# Side-chain changes in an antibody Fv against a Streptomyces polymer-forming cytoskeletal protein

A binder at this site faced a mixed, loop-rich surface, where methionines and valines lay among charged side chains and glycines. Covering the nonpolar groups risked stripping water from polar ones, which would then need new partners. The target was a polymer-forming cytoskeletal protein from Streptomyces, possibly one domain of it. All structures and binding effects described here were computed, and none was measured.

Target sequence: MVETNGVHHLLVTVGEHHKLSGMAPKGIRVVSGGHLDLRGVAGRVTVEEGATARIHGMVTGGLYNMGGDVEVYGMVHDGVHDLGETTSRIAPGAVIS

Starting Fv: VH: QVQLQESGPGLVKPSQTLSLTCSFSGFSLSDIYFKAGWIRQPSGKGLEWLAYIFGNGRANYNPSLKSRLTISKDTSKNQVSLKITSVTAADTAVYFCARIDTAFFDYWGQGTLVTVSS VL: DIQMTQSTSSLSASVGDRVTITCRASQRINGLLAWYQQKPGKAVKLLIYYASLLESGVPSRFSGSGSGTDYTLTISSLQQEDFATYFCQQSFLNSYTFGQGTKLEIK

A model of the two together, with the target as the first chain:
């Protein structure tokens, strides 16, 4: 389990279990085998096949699901884009814009 | 290095269509992380966002002006264009193009003045 | 539509002064706020994004703070090149609006 609560000034690649409570303004790429628990703020998030993402915080640059296991509980700007074989699950309280 | 430059007609008559082109370098709209858009500034006044376009061609417009605006792109030429129909004197402004990195305008052109006058 | 208000349109200061410029949103914007610097004849420059993060290449004398509806830009020790107009801008829910600007002039 990787846990971070600071500011990531470059693109973050998640290839294991990662709880992110800080900021990733330049975005997050969740690759196969990765499991993102986003509690903080990210620019854009890309979720590849074989990856998992749970969005409790805020995504400001769009959520791009390329075939992973995605659930959204928080807030996503610029839309949720299901571009692979899976559909992202949007919780009733989530805000998508 | 990222650069953007606006090109416009300078002078447009009322009721005509204003056409603007932004030429840019140092990034590509094929990169899903970037959007490009337009902001204007009437003389002595504030900035007003007009529109932006994603790399996939999806557009978002200022709702107050949406019926008169069309934004388009040519990714192979590194260009974004804006048309404003039925112009009036209220459309006289300096027009800027800018790149959007997620939510904020991180690089701007120097602006081009467009005057709407008989 | 989210209105952004910069209550001060013009501010006079001297080199070396600490300067604070304020911006208020008509509703909460969750820290989705940027500050820009505009000088005549030059491209507009992004200074601060996400309310408090310094853009690359921007001097550390610039800082941003605030939350909810109230945000500030601070210049800790004003330099000659800092005389410009400063705008805030919000991007909450993909609604982009700017403040009216605050012109910082040499005293």
């Amino acid at each position: 389990m990787v846990e971070t609560n600071g500011v990531h000034h470059l693109l973050v690649t998640v290839g294991e279990h990662h709880k992110l409570s800080g900021m990733a303004p330049k975005g997050i790429r969740v690759v196969s085998g990765g499991h993102l628990d986003l509690r903080g703020v990210a620019g854009r998030v890309t979720v590849e096949e074989g990856a998992t993402a749970r969005i409790h915080g805020m995504v400001t640059g769009g959520l791009y699901n390329m075939g992973g296991d995605v659930e959204v509980y928080g807030m996503v700007h610029d839309g949720v884009h299901d571009l692979g074989e899976t559909t992202s699950r949007i919780a009733p309280g989530a805000v998508i814009s | 290095q990222v650069q953007l430059q606006e090109s416009g007609p300078g002078l447009v008559k009322p009721s005509q269509t204003l056409s603007l082109t932004c030429s840019f370098s140092g990034f590509s709209l094929s990169d899903i992380y970037f959007k490009a858009g337009w902001i204007r500034q009437p003389s002595g006044k504030g900035l007003e966002w007009l529109a932006y376009i994603f790399g996939n061609g999806r557009a978002n417009y200022n709702p107050s002006l949406k019926s008169r605006l069309t934004i388009s792109k040519d990714t192979s030429k590194n260009q974004v264009s804006l048309k404003i129909t039925s112009v009036t004197a209220a459309d006289t402004a300096v027009y800027f193009c800018a790149r959007i990195d997620t939510a904020f305008f991180d690089y701007w052109g120097q602006g081009t003045l467009v005057t709407v006058s008989s | 539509d989210i209105q952004m208000t910069q209550s001060t349109s013009s501010l006079s200061a001297s080199v070396g002064d600490r300067v604070t410029i304020t911006c208020r949103a008509s509703q909460r914007i969750n820290g989705l706020l940027a500050w820009y610097q505009q000088k005549p004849g030059k491209a507009v420059k992004l200074l601060i994004y996400y309310a408090s993060l310094l853009e690359s290449g921007v001097p550390s004398r610039f800082s941003g703070s605030g939350s909810g509806t109230d945000y500030t830009l601070t210049i800790s020790s004003l330099q000659q090149e800092d005389f410009a107009t400063y705008f805030c801008q919000q991007s909450f829910l993909n609604s982009y609006t700017f403040g009216q600007g605050t012109k910082l002039e040499i005293k």

Numbering is sequential along each chain and follows no antibody scheme. Binder residues are marked VH or VL, and unmarked residues belong to the target.

## VH Ile32Gln

This CDR-H1 mutant was superior to the start by the score and became the running best. Isoleucine had rested against Tyr64, whereas glutamine was linked to Arg44 by a backbone hydrogen bond. A polar residue may have let the loop settle more comfortably beside the charged arginine.

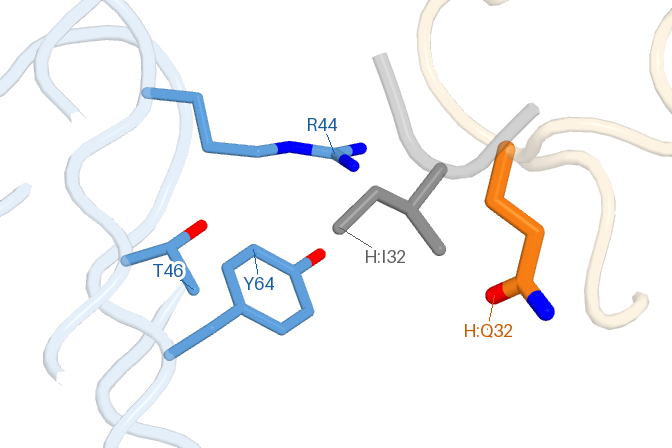
VH Ile32Gln, with the old side chain gray, the new one orange, and target Arg44, Thr46 and Tyr64 blue. Here and below, any dashes link polar atoms that lie close in one sampled model; the text follows the consensus of the predictions, so the two can differ.

## VH Lys35Ala

By the score, alanine at this CDR-H1 position was far inferior to the running best. Lysine had formed a salt bridge with Asp78, which a methyl group cannot do. That loss was the likely cause, although the mutant could not be placed reliably on the target.

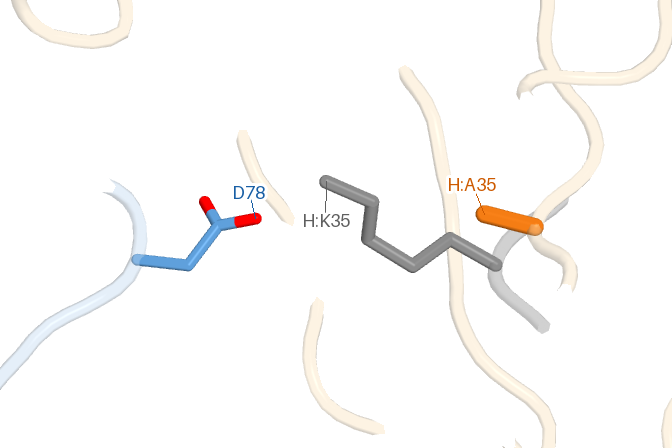
VH Lys35Ala beside target Asp78.

## VH Gln32Ile and VH Ile100Val

Restoring isoleucine in CDR-H1 while shortening VH Ile100 to valine in CDR-H3 gave an inferior score. The backbone bond to Arg44 reverted to packing against Tyr64, and neither residue at VH 100 kept a consistent hold on the target. The reversal could have accounted for the result, but valine's share was not isolated.

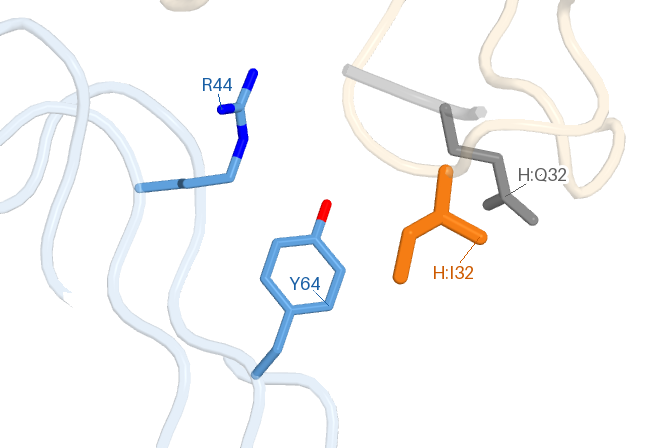
VH Gln32Ile with target Arg44 and Tyr64.

## VH Phe54Leu

Leucine in CDR-H2 proved superior by the score and was carried forward. Both side chains lay against Asp78. Elsewhere, VH Arg58 gained a hydrogen bond to the Ser97 backbone, and VL Leu53 lost contact with Met23. The smaller, branched side chain may have fitted more easily beside the aspartate.

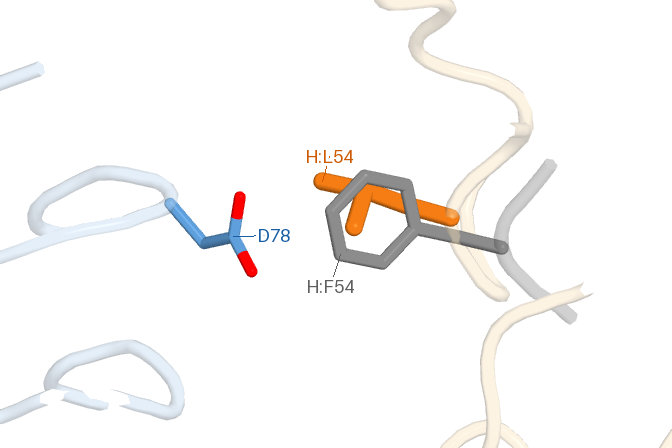
VH Phe54Leu next to target Asp78.

## VH Lys35His

The histidine mutant was far inferior by the score. Lysine had both packed and paired its charge with Asp78, and no dependable bound arrangement emerged without it. Histidine is shorter and mostly neutral, so this result, like alanine's, suggested a need for positive charge with reach.

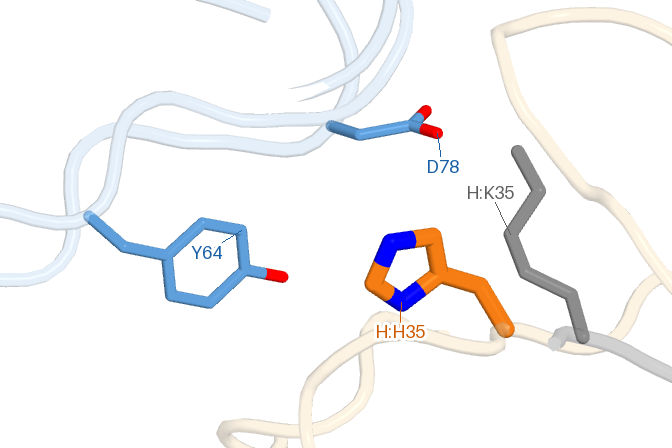
VH Lys35His with target Tyr64 and Asp78.

## VH Leu54His

Histidine in place of the CDR-H2 leucine scored as far inferior. It only grazed Tyr64 and Asp78, whereas leucine had packed against the aspartate. VH Thr102 also lost contact with Gly43, and VL Asn94 lost its hydrogen bond to Asp78. The polar ring apparently fitted poorly enough to disturb both chains.

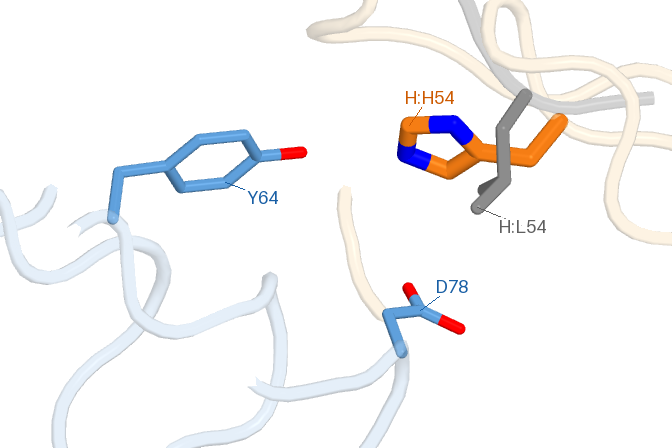
VH Leu54His near target Tyr64 and Asp78.

## VH Thr102His and VL Leu93Gly

With one change in each CDR3, this mutant was inferior by a wide margin in the score. VH Thr102 had covered Gly43, Thr60 and Gly61, while histidine met Lys26, Gly43 and Arg44 and hydrogen-bonded to the Arg44 backbone. Glycine gave up VL Leu93's contact with Met75 and its backbone bond to His77, though VL Phe92 picked up such a bond. VL Asn94 also lost its bond to Asp78. Added bulk in one loop or added flexibility in the other could have been responsible.

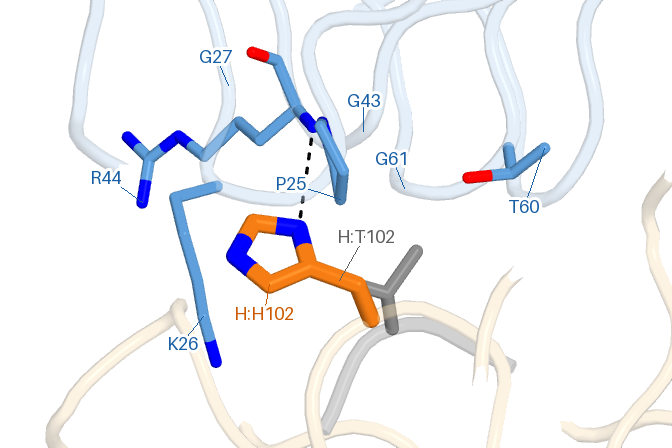
VH Thr102His among target residues including Lys26, Gly43, Arg44, Thr60 and Gly61.

## VL Phe92Tyr

This CDR-L3 change left the score about level, and phenylalanine stayed. Either ring lay against Met75, so the added hydroxyl seemed to contribute little.

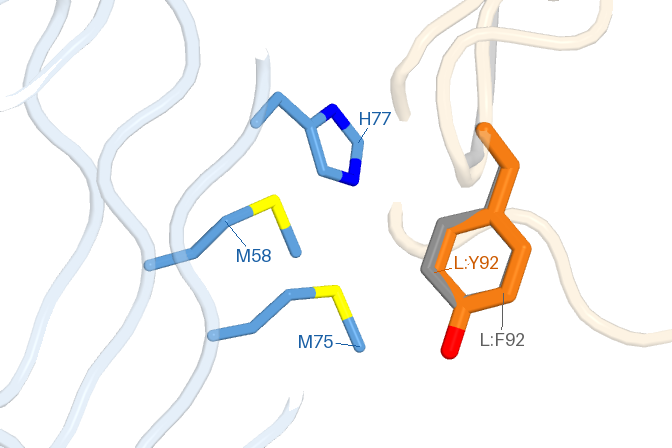
VL Phe92Tyr with target Met58, Met75 and His77.

## VH Tyr33Val and VL Ser91Thr

Together, these CDR-H1 and CDR-L3 changes were inferior by the score. Tyrosine had packed against Arg44 and shared a backbone hydrogen bond with it, but valine hardly reached it. Threonine, like serine, only brushed His77, and VL Leu53 regained Met23. Losing the broad ring beside the arginine was the likelier cost, though neither change was tried alone.

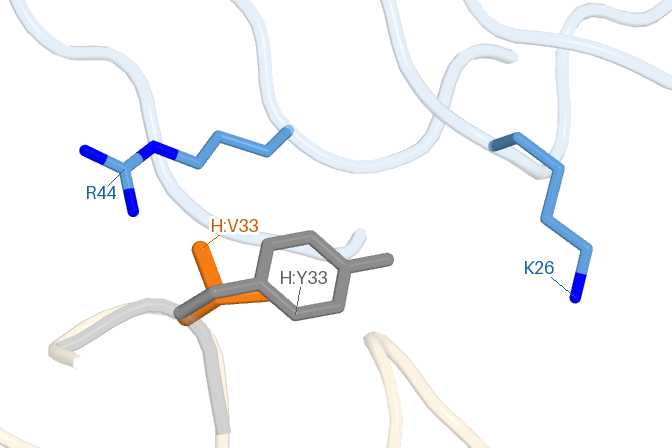
VH Tyr33Val beside target Lys26 and Arg44.

## VL Tyr49Phe

Removing this framework hydroxyl gave a comparable score, and the running best was unchanged. Tyrosine had skimmed Pro25 and Lys26, and phenylalanine skimmed Pro25 alone, as might be expected of a peripheral position. A new contact between VL Asn94 and Ser97 brought no evident benefit.

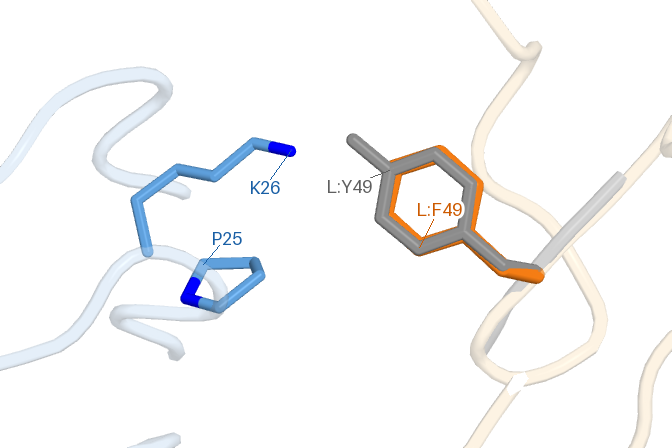
VL Tyr49Phe near target Pro25 and Lys26.

## VL Leu53Val

Valine in CDR-L2 was inferior by the score. Leucine had touched both Val7 and Pro25, whereas valine lay against His9. The shorter side chain probably could not span the nonpolar pair.

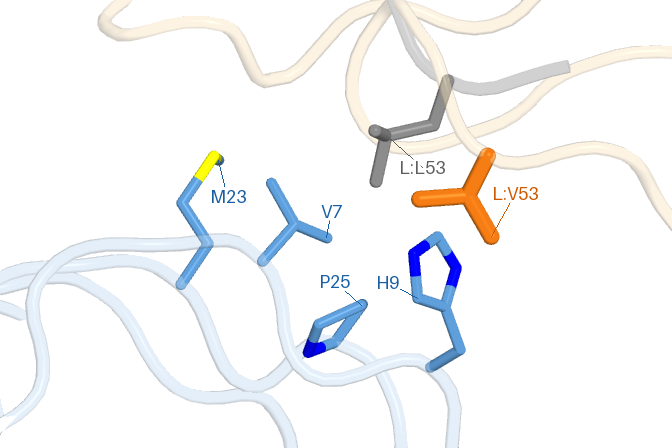
VL Leu53Val with target Val7, His9, Met23 and Pro25.

## VL Ser91Arg and VL Asn94Ser

The score rated this CDR-L3 double mutant superior, and both changes entered the running best. Where VL Ser91 had scarcely met His77, arginine formed a salt bridge with Asp78 and a hydrogen bond to the Thr60 backbone. VL Ser94 kept asparagine's bonds to Asp78 and Ser97, added one to the Asp78 backbone, and packed against Ser97 instead of His77.

On the other chain, VH Tyr33 gained contact with Thr46 and Tyr64, and VH Lys35 bonded to the Gly61 backbone, while VH Gln32 lost its bond to Arg44. A second positive charge at Asp78 plausibly helped, but the gain belonged to the pair.

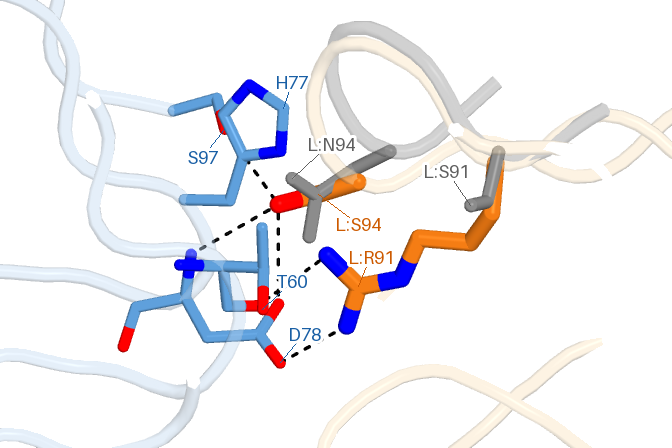
VL Ser91Arg and VL Asn94Ser with target Thr60, His77, Asp78 and Ser97.

## VL Leu93Ser

Against the new running best, serine at this CDR-L3 position was far inferior by the score. The backbone bond to His77 survived, but leucine's packing against Ser97 did not. Neighbouring residues gained contacts, while VH Tyr33 lost Thr46, VH Lys35 lost Gly61 and VL Asn30 lost Met58. Leucine's bulk may have helped to seat the whole Fv.

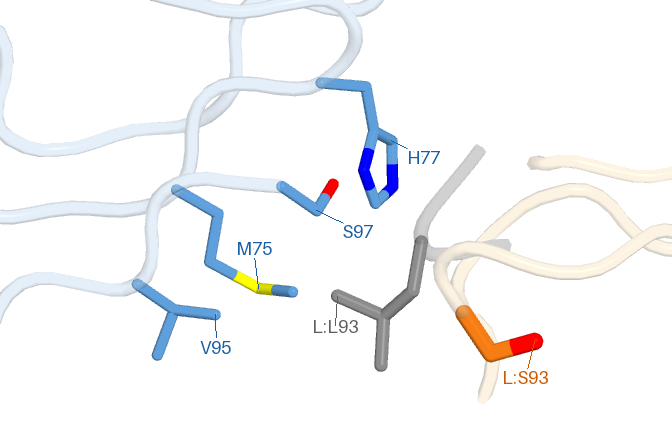
VL Leu93Ser among target Met75, His77, Val95 and Ser97.

## VL Leu93His

Histidine at the same position also scored as far inferior. It lost both the Ser97 packing and the backbone bond to His77, which it now only brushed. VL Phe92 took up a backbone bond to His77, but the same distant contacts disappeared as with serine. Size alone seemed insufficient without leucine's shape and nonpolar character.

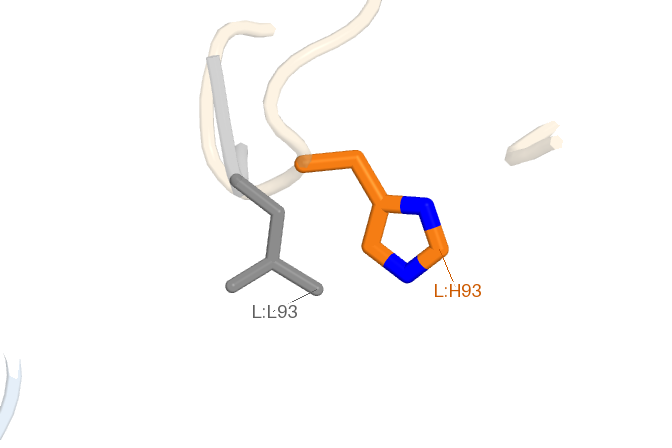
VL Leu93His, with the old binder laid onto the new pose and no target residue near enough to draw.

## VH Leu54Tyr

Tyrosine at this CDR-H2 position made the design far inferior by the score. It still packed against Asp78 and added a hydrogen bond to it, but VH Tyr52 lost its own bond to that residue. VH Tyr33 also lost Thr46, and VH Lys35 lost Gly61. All three rings tried here trailed leucine, suggesting that they fitted the surroundings of Asp78 less well.

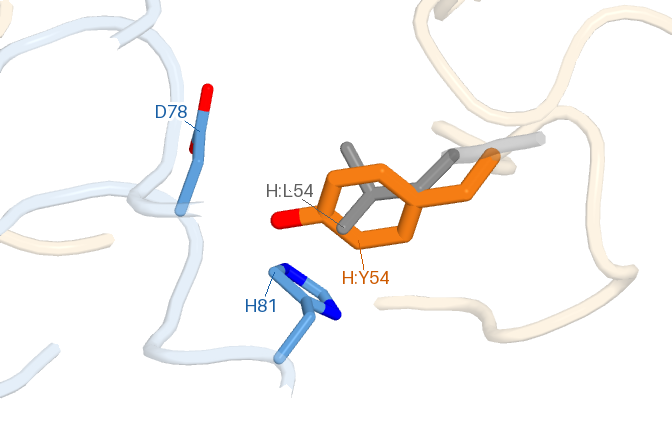
VH Leu54Tyr beside target Asp78 and His81.

## VH Tyr52Lys and VL Tyr50Lys

Placing lysine in both CDR2 loops produced a far inferior score. VH Tyr52 had packed against Asp78 and hydrogen-bonded to it. VL Tyr50 had covered Met23, Pro25, Val41 and Thr60, with a hydrogen bond to the last. The mutant's placement was too uncertain to assign new contacts. A charge on that largely nonpolar patch was probably costly, but the two effects could not be separated.

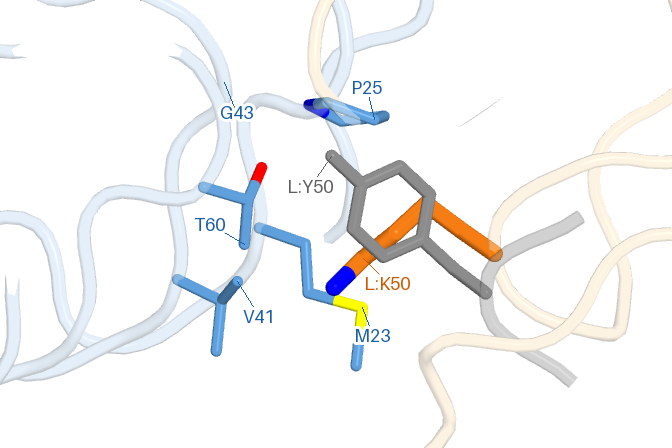
VL Tyr50Lys with target Met23, Pro25, Val41, Gly43 and Thr60.

## VL Arg91Tyr

By the score, tyrosine was inferior to the CDR-L3 arginine. The Asp78 salt bridge and Thr60 backbone bond gave way to a glancing contact with His77. VH Lys35 also lost its Gly61 bond and Asp78 packing, and new contacts from VH Arg58 and VL Phe92 did not compensate. Because VL Ser94 remained, this supported a contribution from arginine itself.

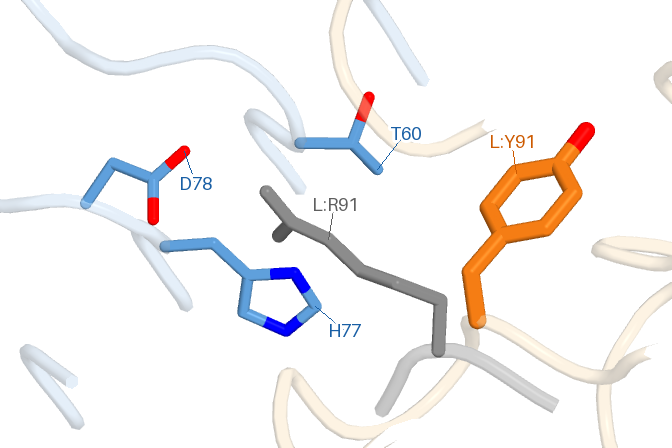
VL Arg91Tyr near target Thr60, His77 and Asp78.

## VH Ile32Gln and Phe54Leu with VL Ser91Arg and Asn94Ser

The overall best design carried these four changes. It was far superior to the start by the score, and its interface was predicted with confidence.

Final Fv: VH: QVQLQESGPGLVKPSQTLSLTCSFSGFSLSDQYFKAGWIRQPSGKGLEWLAYILGNGRANYNPSLKSRLTISKDTSKNQVSLKITSVTAADTAVYFCARIDTAFFDYWGQGTLVTVSS VL: DIQMTQSTSSLSASVGDRVTITCRASQRINGLLAWYQQKPGKAVKLLIYYASLLESGVPSRFSGSGSGTDYTLTISSLQQEDFATYFCQQRFLSSYTFGQGTKLEIK

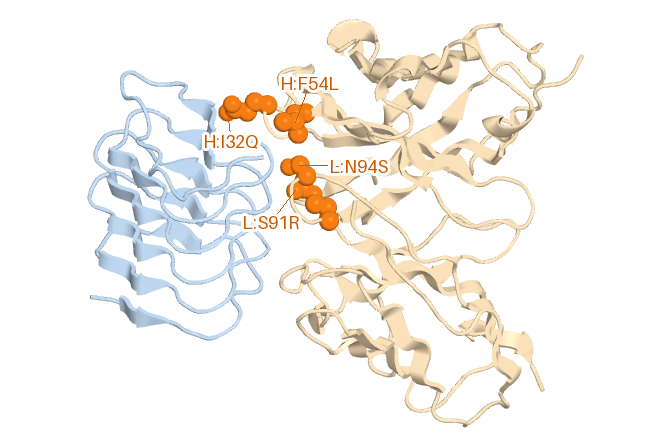
The whole final complex, with the target pale blue, the binder pale orange, and side chains that differ from the start as orange spheres.

## What the target wanted from a binder

The predictions favored surrounding Asp78 with complementary groups: long, positive side chains at VH 35 and VL 91, and hydrogen-bonding hydroxyls from VH Tyr52 and VL Ser94, though the last two were changed only in pairs. They preferred leucine at VH 54 beside Asp78, at VL 93 against Ser97, and at VL 53 across Val7 and Pro25. Glutamine was favored over isoleucine at VH 32, although its bond to Arg44 did not persist.

In the final model, aromatic rings covered much of the remaining site, with VH Tyr33 on Arg44, Thr46 and Tyr64, VL Tyr50 on the patch around Pro25, and VL Phe92 on Met75 and His77. VH Asp101 made a salt bridge with Lys26 that was never tested. Phenylalanine and tyrosine served about equally at VL 49 and VL 92.

Among single changes, predicted binding suffered most from removing the lysine at VH 35, placing a polar ring at VH 54, or making VL 93 polar. The predictions also argued against adding a hydrogen bond at the expense of a neighbour's existing one.